Student: What does the starting design look like, and how does it sit? These are the sequences, numbered sequentially rather than by an antibody scheme.

The target, a CinA C-terminal domain-containing protein: MELETKILSKDIQQYLYDIKCTVATAESCTGGRIATAIIAVPGASDYFKGGVVSYTNEVKENLLHVSHETLEQETAVSEAVAKQMVVGACETLHTDYAIAATGCAGPSGGTPDIPVGTIWLACGNADDVHTLKLEADYGRDINLAVATNRALRLFIDYLKEKHPHEQAEN

The starting nanobody: QVQLQESGGGLVQPGGSLRLSCAASGSISTFFIYGWYRQAPGKQRELVAAILGDVIQNYADSVKGRFTISRDNAKNTVYLQMNSLKPEDTAVYYCTAEPRTDPDLYWGQGTQVTVSS

Predicted structure:
């Protein structure tokens, strides 16, 4: 695991301890890499409730309550689906927050409209979901490592925005 | 803000070698990823090689075993060692970089590589 990703995961732990909140993951293309990065920090069971690897549309619909209509109209590789994955994970796993990733990591499966390397990241909850679109293609393994790192960065930045007074102890 | 400058391109015979360099300058001094892309006349731009951190590398199938990407973090420089060059490697080669804290992708202006008898 990339060193910067470990640092981000530790910062997230400290923040979640300070605000006494929990998190879940909803992962498609990343295949559990975000959850793996979270649990690499000892004590993660205090705030990490678990995750869903929703690798198929059926699992997104059934476990994360992603709308069938949204999947049909926008595909799984979309901002709308990433947002619904966050909300669905919070509901299903009973967490304050969730982190989601869905995309086309490659080497194949891209289209002109959704090229290889397109990955939507999301975090938050039903009240407010932040998203980030990754568009660079460095090959599958690098794309997935970048997605993991950027997902954790998106989440720590989200927490800092929502709880600015809680970061004082660094 | 960030400037990427490629060097080391030129004309070389088939079977020859070149080493491309790309130096990063400006307000951002640390980079998460470097990449090399190329574009031949009339073709789409394609990934040649990328490096994440110090260790994770990826190569296009067409260059595996012939090209090597490396980086020197102290110099903010990425390299592409190109061996056993073929006429089909003829292209403009572009360096790219992403900062650690910023997902923006920066591009160099390109350097021409021509492989011909």

Tutor: Every structure and binding effect here is computed, not measured. The binder's Ile33, Leu47, Ala50, Asn58 and Glu98 surround the target's loop residue Tyr138. Binder Phe32, Leu52 and Ile56 lie along a target helix carrying Ile142 and Val146, while CDR3 engages target Arg150 and Glu4.

Student: Would I56L, in CDR2, be worth keeping?

Tutor: Yes, predicted binding improves, making this the incumbent. Leucine still rests on target Ile142, and binder Pro103 now reaches target Leu134. The differently branched side chain may fit better.

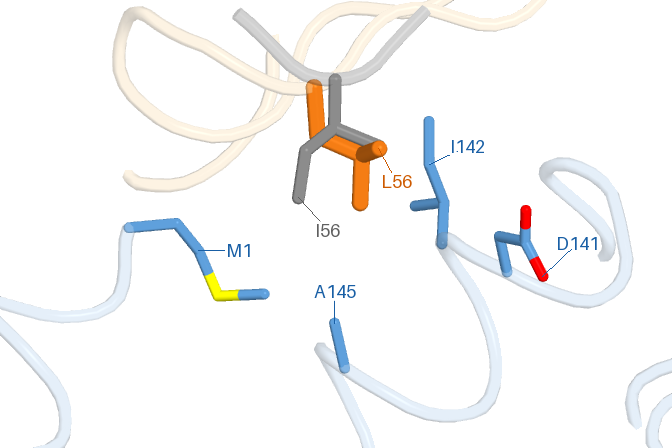
I56L beside target Asp141 and Ile142, with old side chains gray, new ones orange and target residues blue. These views use one predicted model apiece and draw its polar contacts as dashes; only those that persist from model to model count as bonds in the text.

Student: Any benefit from I33V/P99L, in CDR1 and CDR3?

Tutor: Yes, a predicted benefit, so both carry forward. Valine keeps target Tyr138 but loses Val146, leucine retains the backbone hydrogen bond to target Arg150, and binder Pro103 leaves target Leu134. These contacts don't explain the gain.

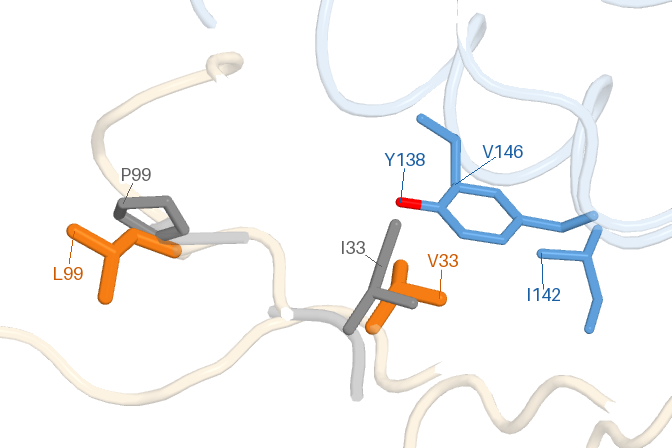
I33V/P99L with target Tyr138, Ile142 and Val146.

Student: Does N58G/P103Y/L105T undermine the incumbent?

Tutor: Yes, in the prediction. Tyrosine adds hydrogen bonds to target Arg153, Leu154 and Asp157. But glycine loses CDR2's hydrogen bond to the target's Tyr138 backbone, and threonine hardly reaches that residue. Those losses may outweigh the additions.

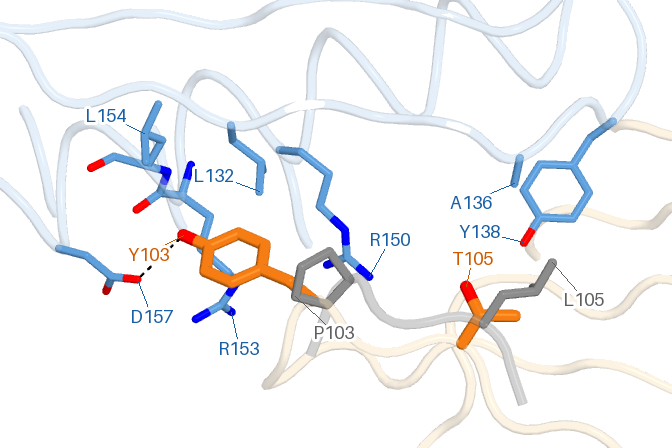
P103Y/L105T with target Leu132, Tyr138, Arg153 and Asp157.

Student: Does L52M/T101Q make a weaker binder?

Tutor: Not weaker, just equivalent as modelled, so the incumbent stays. Methionine extends onto target Ala145 and Val146, while binder Phe32 loses target Glu2. Position 101 remains peripheral. More contact needn't mean a better design.

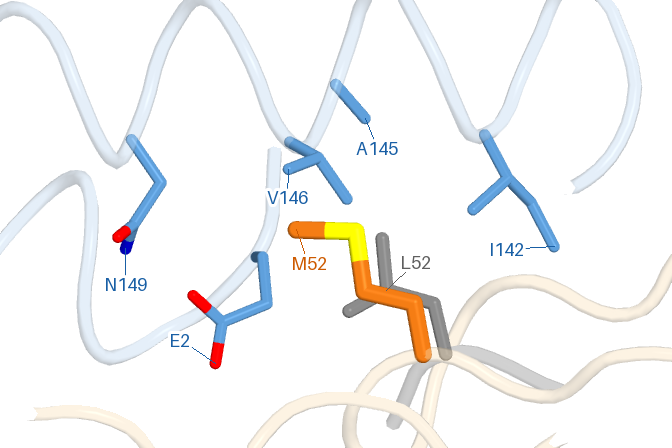
L52M with target Ile142, Ala145 and Val146.

Student: What's the verdict on N58I/T101Q?

Tutor: Unfavorable: much weaker predicted binding. Isoleucine packs against target Gly139, Asp141 and Ile142, but its side chain cannot hydrogen-bond to the Tyr138 backbone. With Gln101 again marginal, that lost bond is the likelier cause.

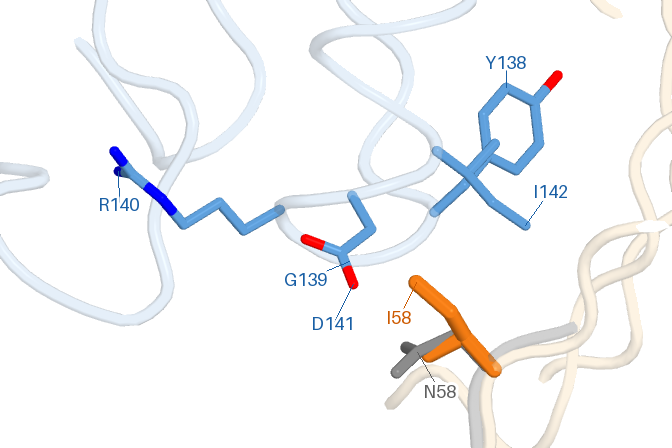
N58I with target Tyr138, Gly139, Asp141 and Ile142.

Student: Does the L52A variant hold on as well as the incumbent?

Tutor: No, it is expected to hold far less well. Alanine keeps target Ile142 but loses Glu2, and binder Phe32 leaves target Arg150. In this setting, leucine's bulk may help seat the binder.

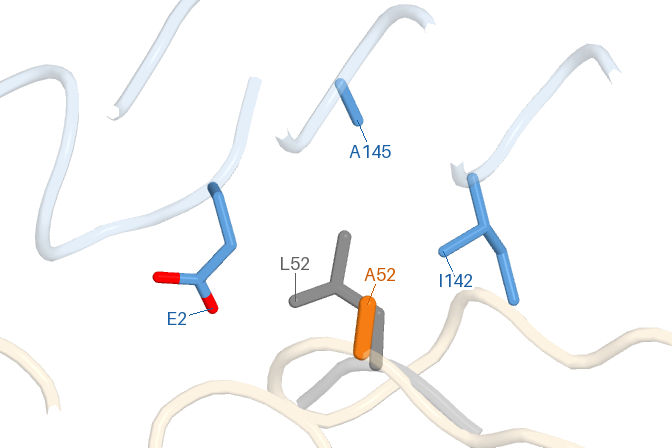
L52A with target Glu2, Ile142 and Ala145.

Student: Is L105I, in CDR3, worth adopting?

Tutor: Not especially; computed binding barely changes. Packing moves from target Tyr138 to Ala136, apparently an even trade.

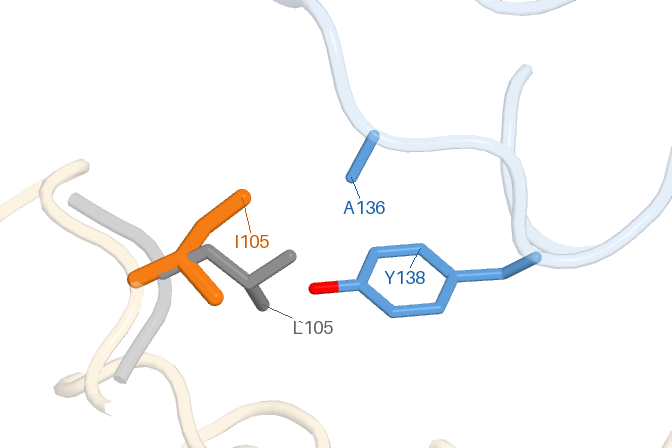
L105I with target Ala136 and Tyr138.

Student: Is anything gained from N58I/L99W/R100D?

Tutor: Nothing. It's a large predicted liability, with no reliable docking arrangement. The binder's Asn58 hydrogen bond is forfeited, and an acid replaces Arg100, which paired with target Glu2 and Glu4. Repulsion is plausible, but no single change can be blamed.

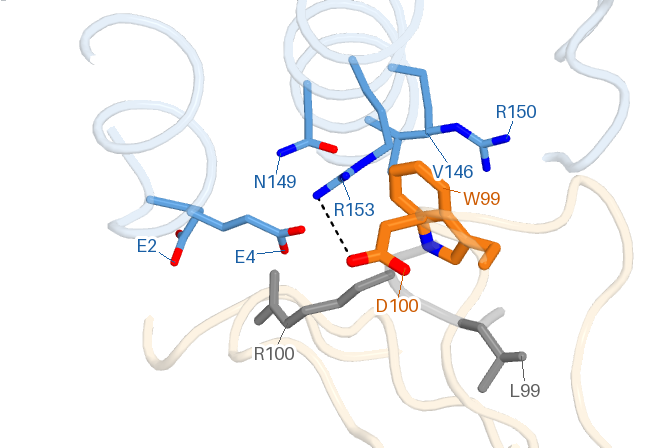
R100D/L99W with target Glu2, Glu4 and Arg150.

Student: Does N58V/E98D/L99D undercut what already works?

Tutor: Yes, severely, in the model. Valine loses the bond to target Tyr138's backbone, and the shorter Asp98 loses the salt bridge to target Arg150. The binder shifts, gaining CDR1 contacts with target Glu4 and Asn149 but shedding much of Phe32's packing.

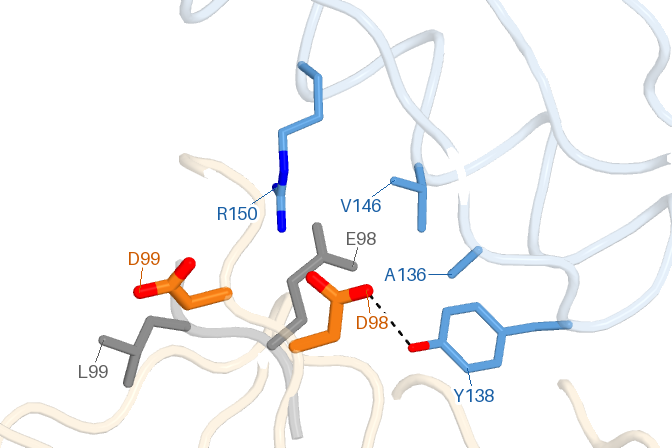
E98D/L99D with target Tyr138, Val146 and Arg150.

Student: Would L56G/D102L weaken binding?

Tutor: Yes, it is predicted to. Position 102 keeps its backbone bond to target Arg150, whereas glycine gives up leucine's packing on target Asp141 and Ile142. Uncovering that patch may be the cost.

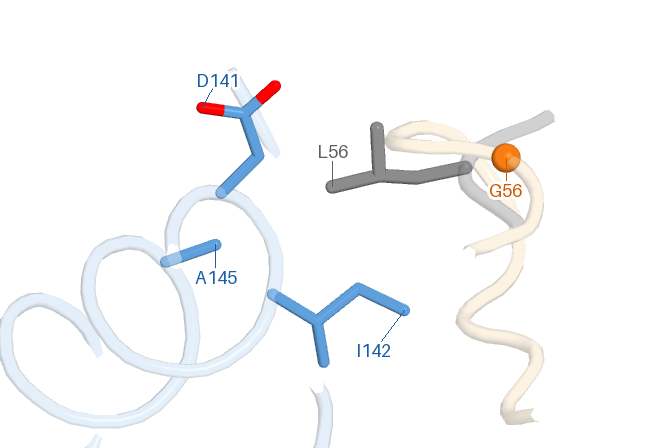
L56G with target Asp141, Ile142 and Ala145.

Student: How does F32L/L52D/N58Q fare?

Tutor: Much weaker binding is predicted, and its placement is too uncertain to read contacts. It removes an aromatic ring, introduces charge where leucine met target Ile142, and lengthens the amide that bonded to target Tyr138. Any could contribute.

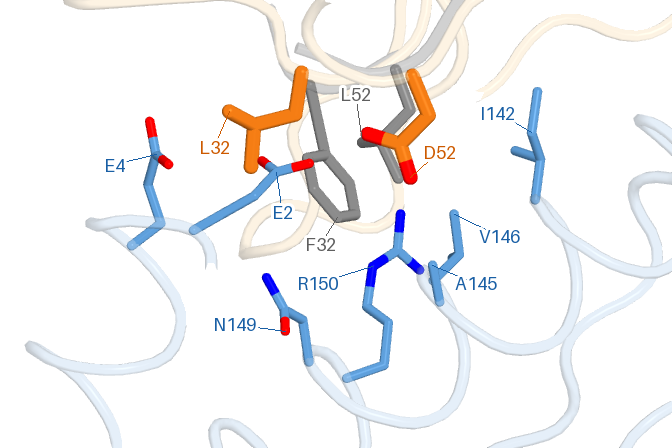
F32L/L52D with target Glu2, Ile142 and Val146.

Student: Does L99F/R100K/P103E grip the target equally well?

Tutor: No, less well in the prediction. Positions 99 and 103 keep their contacts, but lysine lacks arginine's salt bridges to target Glu2 and Glu4 and its backbone bond to Arg150. Those losses may matter, though the changes aren't separated.

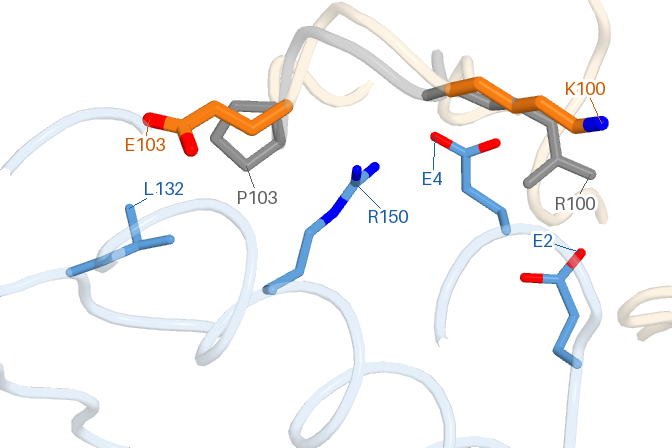
R100K/P103E with target Glu2, Glu4, Leu132 and Arg150.

Student: Would F32E, in CDR1, be worth taking up?

Tutor: No, predicted binding declines. Glutamate hydrogen-bonds to target Asn149 and pairs with Arg153, but loses the ring's packing and approaches the similarly charged Glu4. Binder Tyr37 also loses its bond to target Asp137's backbone, and Arg100 its bridge to target Glu2.

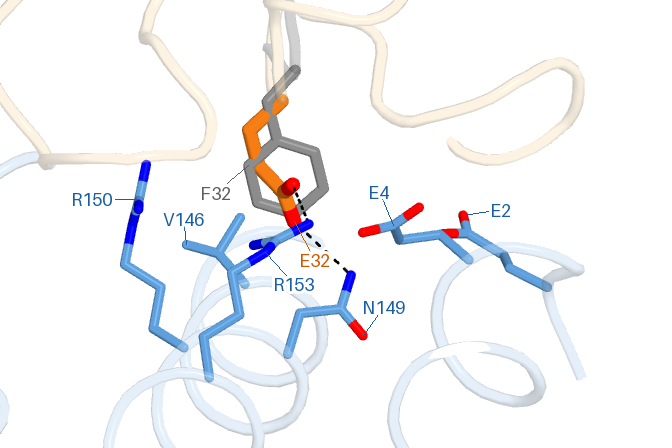
F32E with target Glu4, Asn149 and Arg153.

Student: Any benefit from N58R alone?

Tutor: None; it's a major predicted liability. Arginine lies against target Ile142 without bonding to Tyr138's backbone. This isolated change suggests that asparagine's short amide has the reach that bond needs.

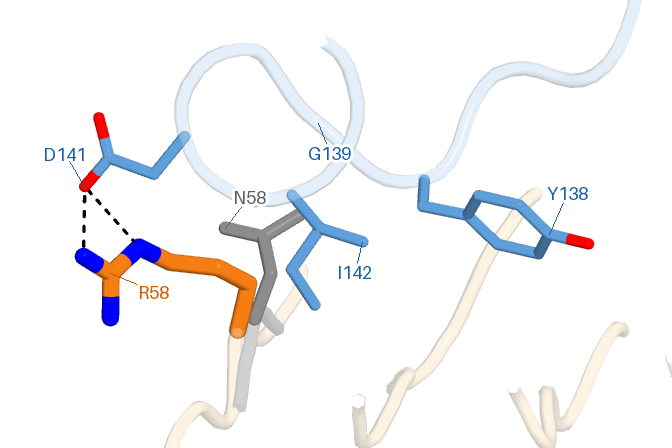
N58R with target Tyr138, Gly139 and Ile142.

Student: Does L52A/Q57K/D102R undermine the incumbent?

Tutor: No, it builds on it in the prediction and becomes the new incumbent. Ala52 and Lys57 only graze the target, and Arg102 keeps the backbone bond to target Arg150. Binder Pro103 regains target Leu134, while Phe32 loses target Arg150 and Arg100 loses target Glu2.

Student: But L52A alone scores far worse.

Tutor: So its companions apparently compensate. Added positive charge might suit the target's nearby acids, but neither forms a salt bridge, so the contacts leave this unexplained.

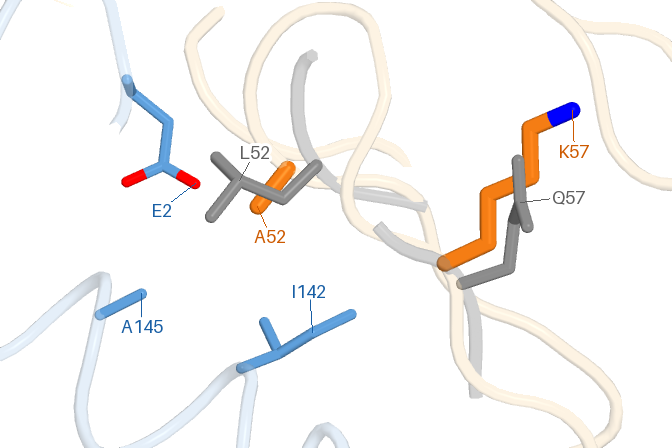
L52A/Q57K with target Glu2, Ile142 and Ala145.

Student: Is F32E/R100K/L105I a weaker binder than this incumbent?

Tutor: No, about equivalent as computed, so it isn't adopted. Glu32 bonds to target Asn149 and Arg153, and Lys100 keeps the bridge to Glu4, though it nears positive Arg153. Ile105 remains marginal, and binder Tyr37 loses its bond. Gains and losses may cancel.

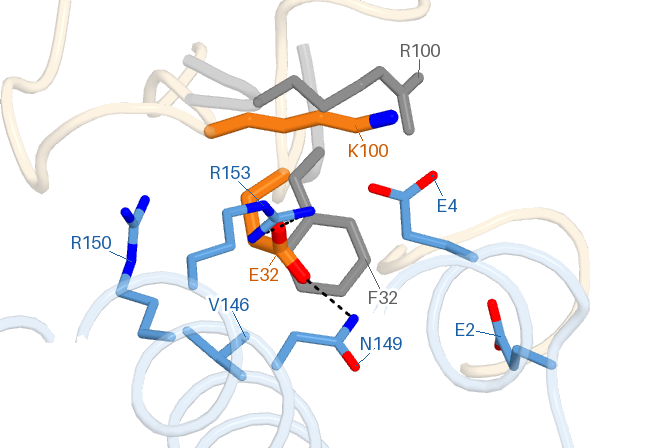
F32E/R100K with target Glu4, Asn149 and Arg153.

Student: And the verdict on L56K/N58T/P103D?

Tutor: Unfavorable: far weaker predicted binding, with no dependable pose. Charges replace residues that packed on target Ile142, Leu132 and Leu134, and binder Asn58 is gone. Their individual effects can't be distinguished.

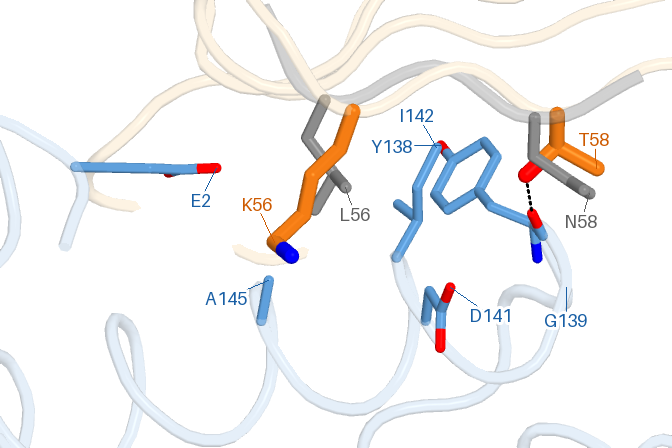
L56K/N58T with target Tyr138, Asp141 and Ile142.

Student: With F32E alone on this incumbent, does the binder hold on as well?

Tutor: Yes, about as well in the model, so the incumbent stays. Glutamate packs on target Val146 and hydrogen-bonds to Asn149, although binder Tyr37 again loses its bond. This time no close approach to target Glu4 appears, which may explain why the earlier penalty disappears.

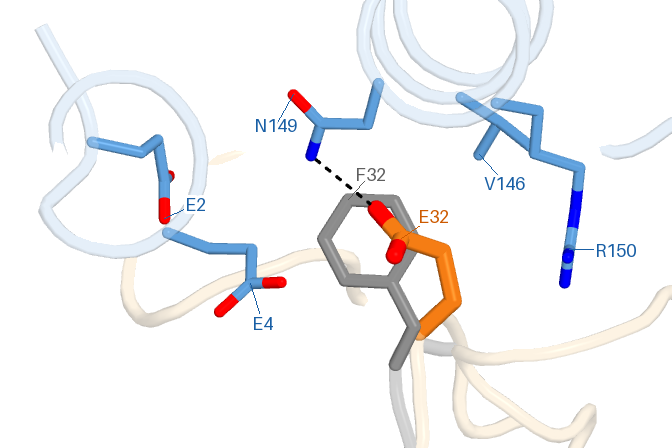
F32E with target Glu4, Val146 and Asn149.

Student: Which design is best overall?

Tutor: The one carrying I33V/L52A/I56L/Q57K/P99L/D102R. Its predicted binding is far better than the start's, with a confidently modelled interface.

Its sequence is: QVQLQESGGGLVQPGGSLRLSCAASGSISTFFVYGWYRQAPGKQRELVAAIAGDVLKNYADSVKGRFTISRDNAKNTVYLQMNSLKPEDTAVYYCTAELRTRPDLYWGQGTQVTVSS

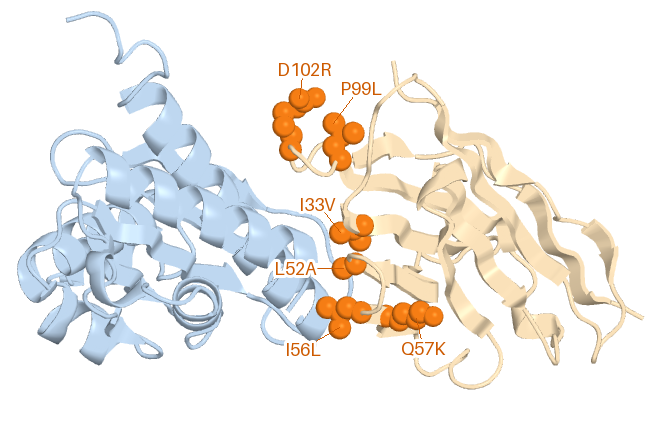
The final complex, with the target pale blue, the binder pale orange and side chains that differ from the start as orange spheres.

Student: So what does this target want from a binder?

Tutor: The predictions favor enclosing target Tyr138 with nonpolar binder residues at 33, 47 and 50, while Asn58 and Tyr37 hydrogen-bond to that loop's backbone. Every design replacing Asn58 fares worse. They also favor leucine at 56 against target Ile142, Glu98 linking target Tyr138 and Arg150, a positive residue at 100 facing target Glu4, and Pro103 on the target's strand leucines.

Binder positions 99 and 102 hold target Arg150 through backbone bonds, which survive varied side chains. Phenylalanine at 32 and bulk at 52 matter in some settings and less in others. The predictions argue against glycine at 56, a shortened acid at 98 or acids close to target Glu4, though these mostly come with other changes, and most clearly against trading Asn58's hydrogen bond for extra packing.